Changes to a minibinder against a PAS fold-3 protein

The target is a PAS fold-3 domain-containing protein from Candidatus Chloroploca.

Target sequence: MHFVMTQHLPTTPDTDSRSQLRATINLSGSIVSLDGAWHQQLGWPAEGLLDTIFVTHVYPDDLEHVISAIHLAVSNEQPVRFRCRYSHYNNSYLPINWQAHFKLDTLYIELIGLLAR

Starting binder sequence: MEELKEELERLLEEAESGEATEEQLDEIWAVYLRVFVRAVRMARRGEPVNWPEVFEMQRRYFELWIRARQ

Predicted starting complex, target first:
């Protein structure tokens, strides 16, 4: 279940917001807003992912631990890190390191992702 | 799949009718996860999936969970 703890990458110093993937999802898991480098990193056109379900773009073998991480983010009220292969617009998959943070005041889950290095 | 969805519906209705216990919520999530993973596998095989229904069950679970924290 614990995907994020020791995912080994070389140094990950690049927290530059220009390379981030940012998404906000509602409790149904639907993407209500996107920001950041979705086109540059994963090839998605600006509206290509809006109103789709975030986890349906996850590589199938990663689905269980991703859904579990999102569940934990909601139930534990703490940011949760996880890693999954996520779909590029060309139907390939790239590994992304994610942080999910549930916001009780809006009932949205904020997701920040970086390509895994 | 239909048996899993029927079980999940029963669990959700039962929890919604009163104050859901932590044990009920854990069970609902476990069954929901199985429903969701099977739905994705069905879609990969080209079988039709009622995605609105699947996502509505997820929303109902989270509403129960949030309610239980109050």

All structures and effects on binding described here come from a prediction model, and none has been measured in a laboratory.

Round 1 changes F to M at position 62, in the binder's third helix. Binding after this change is predicted to be weaker. F62 rests against the target's L27, H71 and V74, whereas the M62 variant cannot be placed on the target with confidence. A flexible chain may fill this spot less well than a broad ring, but there are no reliable new contacts to confirm that. The starting design remains the baseline.

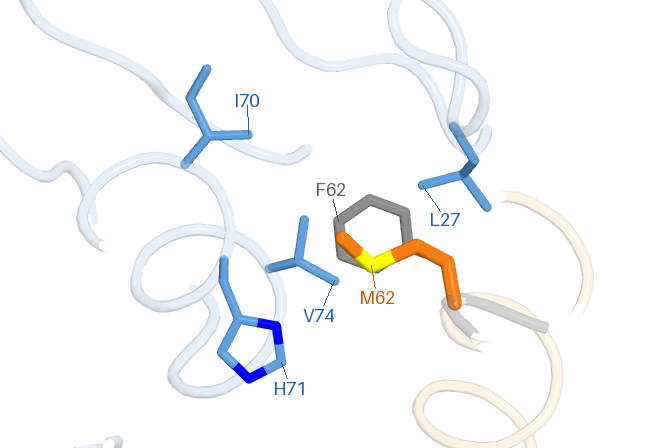
F to M at position 62, with the old side chain in gray, the new one in orange, and target L27, I70, H71 and V74 in blue. These views use one predicted model apiece and draw its polar contacts as dashes; the text counts only contacts that most of the models share.

Round 2 changes F to Q at position 55, also in the third helix. In the model, this strongly favors binding. F55 simply leans on target I53. Q55 keeps that contact, adds packing against target S28, and hydrogen bonds to the S28 backbone and to S30. The likely benefit is that its amide pairs with polar groups where a target loop meets a strand, which a phenyl ring cannot do. Elsewhere, binder W29, Y32 and V40 gain contacts with target S68, I67 and T56 respectively, while binder F36 loses target L63. Q55 enters the baseline.

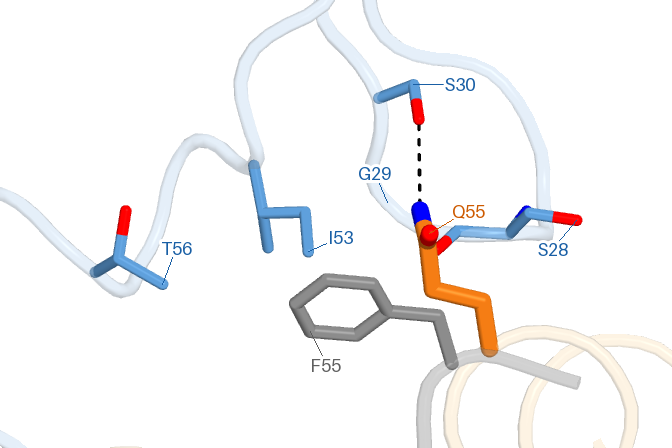
F to Q at position 55, with target S28, G29, S30, I53 and T56.

Round 3 changes F to L at position 36, in the second helix. The prediction suggests better binding. Both side chains lie against target V55 and I67, and the only added contact is between binder Q58 and target S28. The smaller leucine may fit this hydrophobic patch more comfortably, though the contacts do not establish why. L36 is carried forward.

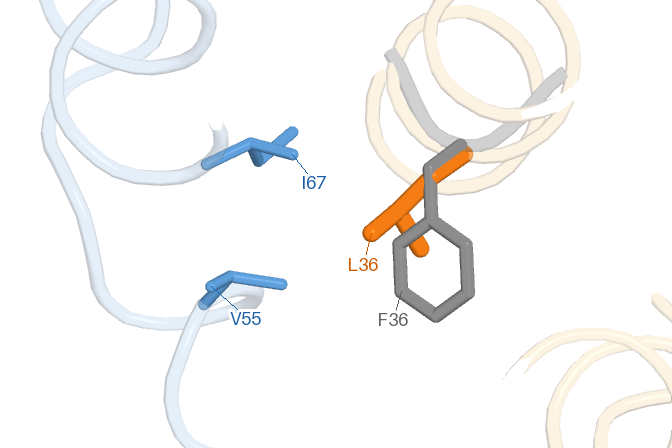
F to L at position 36, with target V55 and I67.

Round 4 changes R to E at position 59, in the third helix. The variant's modelled grip is about as tight as before. E59 retains arginine's packing against target L27 and adds a hydrogen bond to S28. Meanwhile, binder R69 loses its hydrogen bond to the backbone of target V74 and its packing against S75, so gain and loss may cancel. The baseline keeps R59.

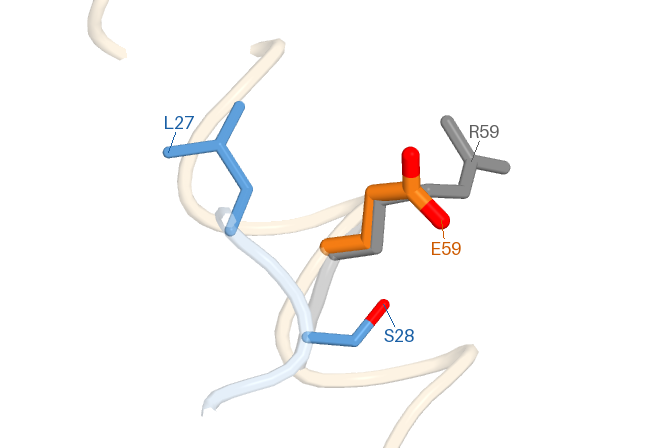
R to E at position 59, with target L27 and S28.

Round 5 changes L to F at position 33, in the second helix. With this change applied, binding is expected to go up. F33 meets the same helical target residues as leucine, E64 and I67, and its ring may cover them more fully. Binder R41 also gains a salt bridge with target E64, and binder Q58 gains packing against target L27. F33 joins Q55 and L36 in the baseline.

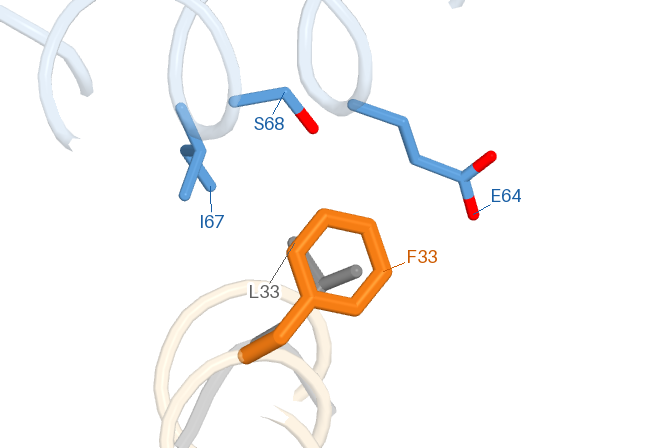
L to F at position 33, with target E64, I67 and S68.

Round 6 changes R to W at position 44, in the second helix. Predicted binding stays put. R44 touches target P60 and hydrogen bonds to the backbones of T56 and V58. Tryptophan trades the V58 bond for packing against target L63, while binder L36 loses touch with target V55. The extra hydrophobic bulk brings no net benefit, and R44 stays.

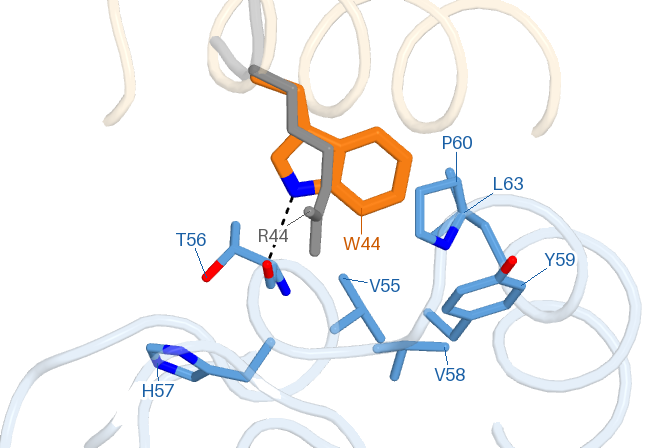
R to W at position 44, with target V55, T56, V58, P60 and L63.

Round 7 changes R to K at position 69, near the end of the third helix. Computed binding afterward is about the same. Lysine preserves the salt bridge with target E77 and the hydrogen bond to the S75 backbone, with some packing shifting from N76 to S75. Either long, positive side chain seems to serve here. The baseline retains R69.

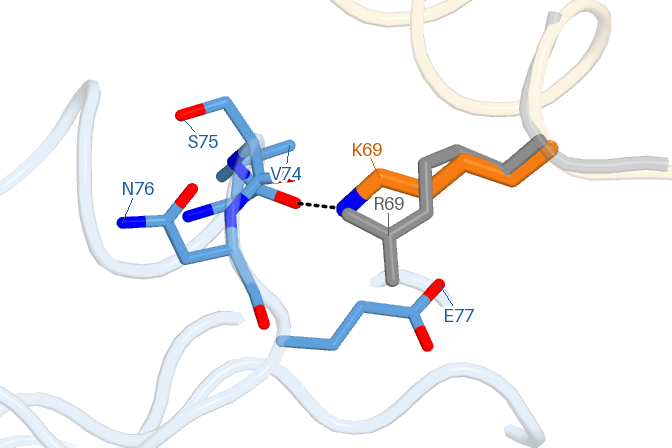
R to K at position 69, with target V74, S75, N76 and E77.

Round 8 changes E to L at position 63, in the third helix. Its predicted influence on binding is neutral. E63 only grazes target L27 and L107. Leucine settles against L27, and binder I66 picks up target V74, but added packing at this margin of the interface appears to count for little. The change is not kept.

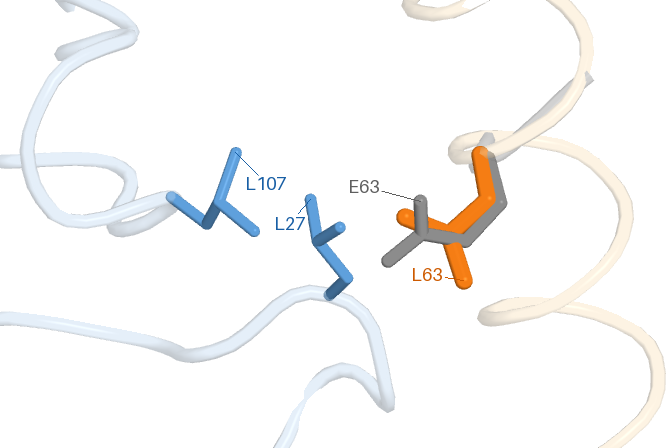
E to L at position 63, with target L27 and L107.

Round 9 changes R to E at position 59 again, now on the baseline containing F33. The calculation suggests essentially unchanged binding. E59 again holds on to target L27 and adds a hydrogen bond to S28. This time nothing is lost elsewhere, which implies that the bond itself is worth little, perhaps because water competes for it. R59 remains.

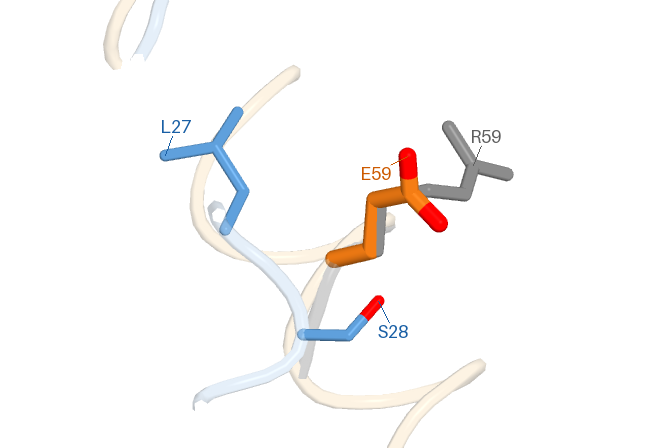
R to E at position 59, beside target L27 and S28.

Round 10 changes A to S at position 43, in the second helix. The variant's predicted hold is neither clearly tighter nor looser. Neither residue makes a consistent contact with the target, so the added hydroxyl has no evident partner there. The baseline keeps A43.

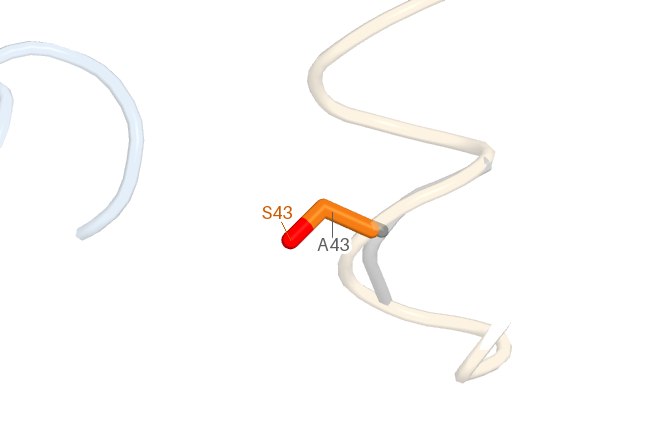
A to S at position 43, with no target residue near enough to be drawn.

Round 11 changes Q to N at position 55. Binding is expected to drop sharply as a result. N55 still touches target I53 but loses the packing against S28 and the hydrogen bonds to S28 and S30. Binder Q58 also stops packing against target L27. Asparagine carries the same amide on a chain one carbon shorter and probably cannot reach those partners. Together with round 2, this suggests that the position needs both polarity and length. Q55 stays.

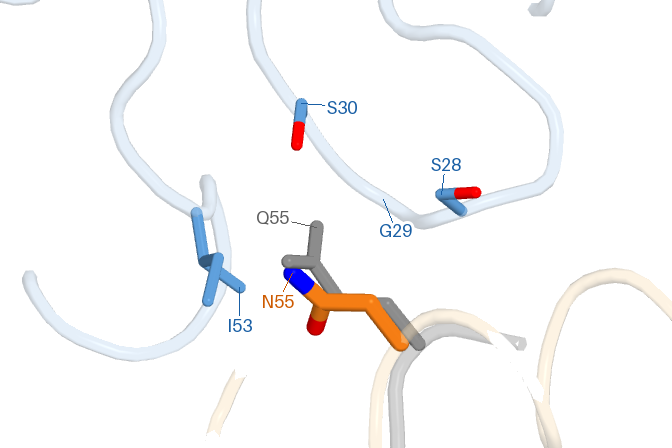
Q to N at position 55, with target S28, G29, S30 and I53.

Round 12 changes R to N at position 59. With this change made, modelled binding goes down. Asparagine still meets target L27, but the neighboring binder Q58 loses its own packing there. Since arginine and glutamate perform alike despite opposite charges, side chain length may matter more than charge at this position. The baseline is unchanged.

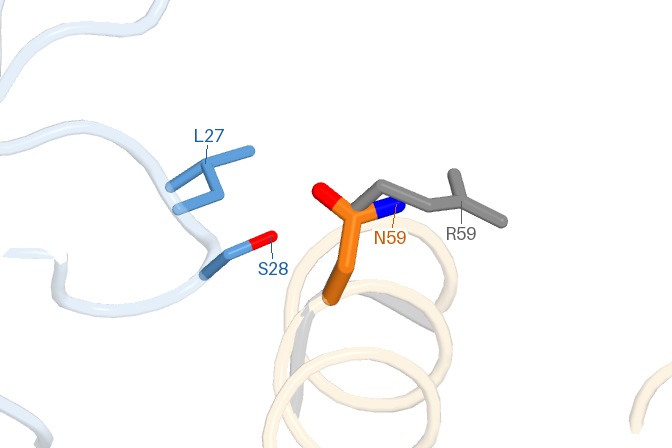
R to N at position 59, with target L27 and S28.

Round 13 changes F to S at position 33. Binding afterward is predicted to be much weaker. Where the ring covers target E64 and I67, serine only brushes I67. The salt bridge from binder R41 to target E64 disappears, as do the contacts of binder W29 and V40 with target S68 and T56. A small polar residue probably leaves a gap that loosens the second helix along its length. F33 stays.

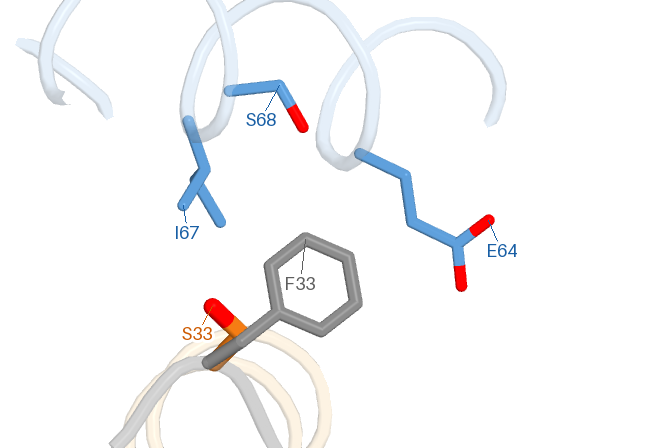
F to S at position 33, with target E64, I67 and S68.

Round 14 changes F to M at position 33. This disfavors binding in the model. Methionine keeps target E64 and I67 and even reaches S68, but binder R41 loses its salt bridge and binder Q58 its packing against target L27. Hydrophobic bulk seems to help relative to serine, yet a flexible chain may support the surrounding interface less well than the phenyl ring. The change is dropped.

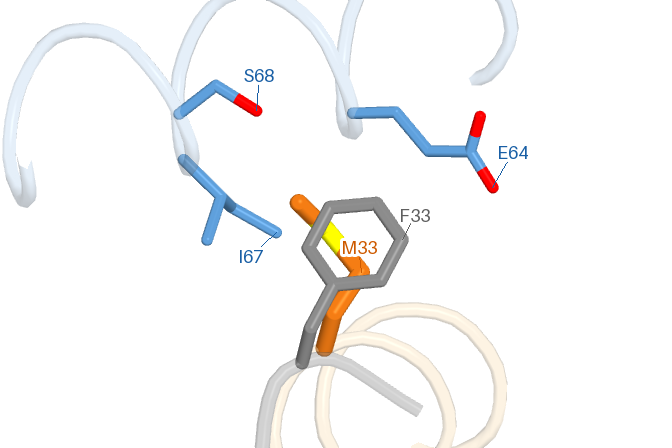
F to M at position 33, with target E64, I67 and S68.

Round 15 changes R to E at position 44. The prediction points to roughly unchanged binding. Glutamate remains against target P60 but lacks arginine's hydrogen bonds to the target backbone. Binder R41 leaves target E64 to bond with the P60 backbone and lie against L63, while binder V40 loses target T56. The rearrangement of R41 may offset the losses. R44 is retained.

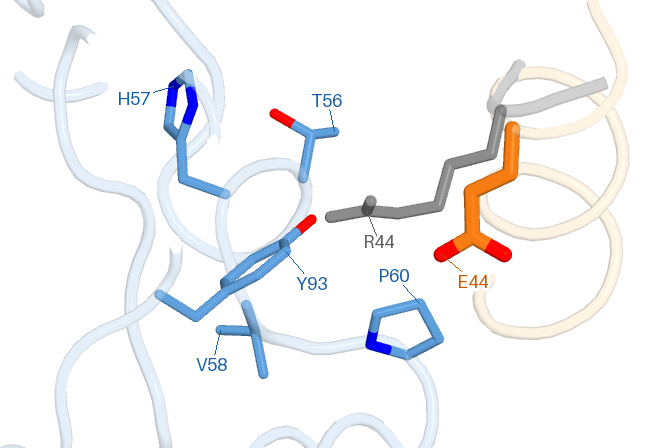
R to E at position 44, with target T56, H57, V58 and P60.

Round 16 changes F to W at position 33. The variant's computed grip is looser than before. Tryptophan touches target E64 but no longer I67. Binder R41 loses its salt bridge, and binder Q58 loses packing against target L27 and S28. Being aromatic is apparently not enough, and the larger ring may be unable to sit where phenylalanine does. The baseline keeps F33.

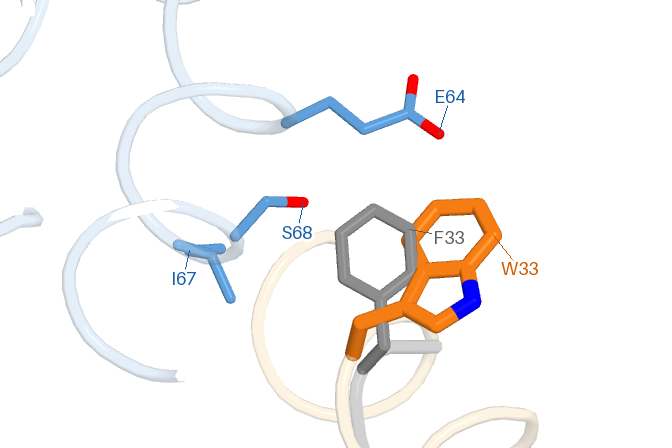
F to W at position 33, with target E64, I67 and S68.

Round 17 changes L to M at position 36. Binding is expected to stay flat. Methionine keeps the contact with target I67 and gives up V55. Because phenylalanine touches both yet fares worse than leucine, a moderately sized aliphatic chain may matter more than reaching V55. L36 remains.

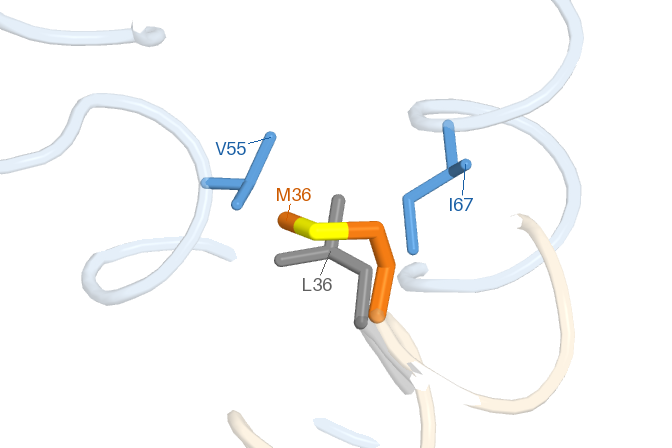
L to M at position 36, with target V55 and I67.

Round 18 changes R to G at position 44. Predicted binding holds steady. Glycine has no lasting contact with the target, so the interactions with target T56, V58 and P60 all go without evident cost. Along with the tryptophan and glutamate results, this suggests that R44 contributes little despite its hydrogen bonds. The baseline is unchanged.

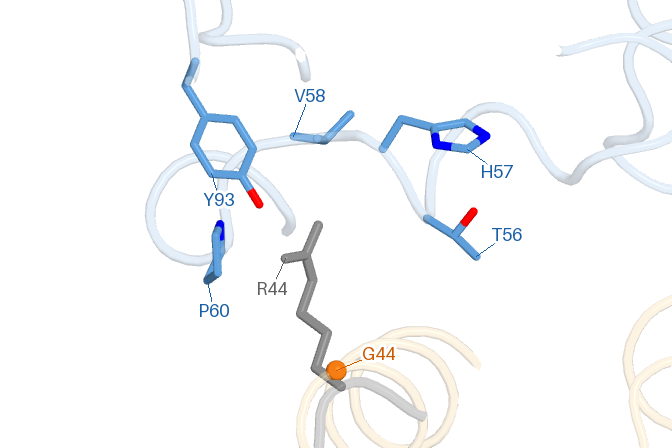
R to G at position 44, with target T56, H57, V58 and P60.

Round 19 changes I to F at position 66, in the third helix. Binding after this change is predicted to be far weaker. I66 rests on target F102, and phenylalanine extends that contact to L27 and V74. However, binder W29 loses target S68 and binder R59 loses target L27. The ring may crowd the site and displace the binder, though the contacts alone do not explain so large a loss. I66 stays.

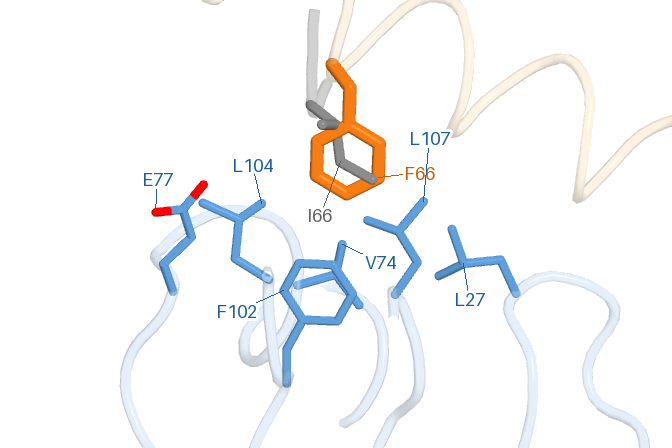
I to F at position 66, with target L27, V74, F102, L104 and L107.

The best design overall is the baseline from round 5, which combines F to Q at position 55, F to L at position 36 and L to F at position 33. It is predicted to bind far better than the starting design, and its interface is modelled with confidence.

Final binder sequence: MEELKEELERLLEEAESGEATEEQLDEIWAVYFRVLVRAVRMARRGEPVNWPEVQEMQRRYFELWIRARQ

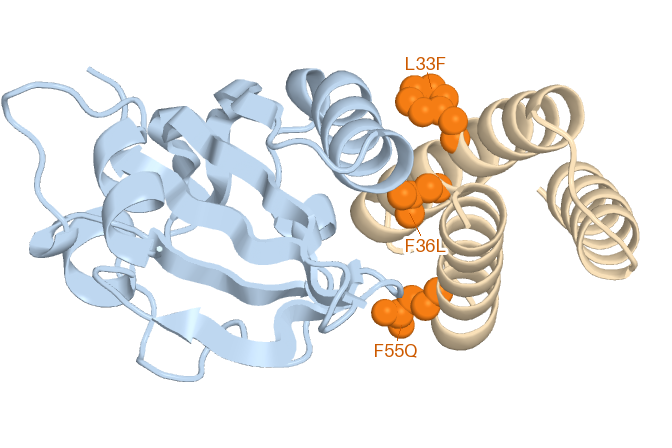
The whole final complex, with the target in pale blue, the binder in pale orange, and side chains that differ from the start as orange spheres.

Against this target, the predictions favor closely fitted hydrophobic packing beside a precisely placed polar side chain. On the binder's second helix, they favor phenylalanine at position 33 against target E64 and I67, ahead of leucine, methionine, tryptophan and especially serine. At position 36 they favor leucine or methionine against target I67. On the third helix, they favor glutamine at 55 to reach target S28 and S30, phenylalanine over methionine at 62 against target L27, H71 and V74, and isoleucine at 66 against target F102.

The predictions accept arginine or glutamate at binder position 59, and arginine or lysine at 69 opposite target E77. They are indifferent to the changes tried at binder positions 43, 44 and 63. Binder W29, V40, R41, W51, Q58, Y61 and W65 also line the modelled interface, but their preferences are untested. The predictions argue against shortening 55 or 59 to asparagine, and against phenylalanine at 36, 55 or 66. They do not reward added contacts as such, so each side chain is best judged by its fit and by what happens to the interface around it.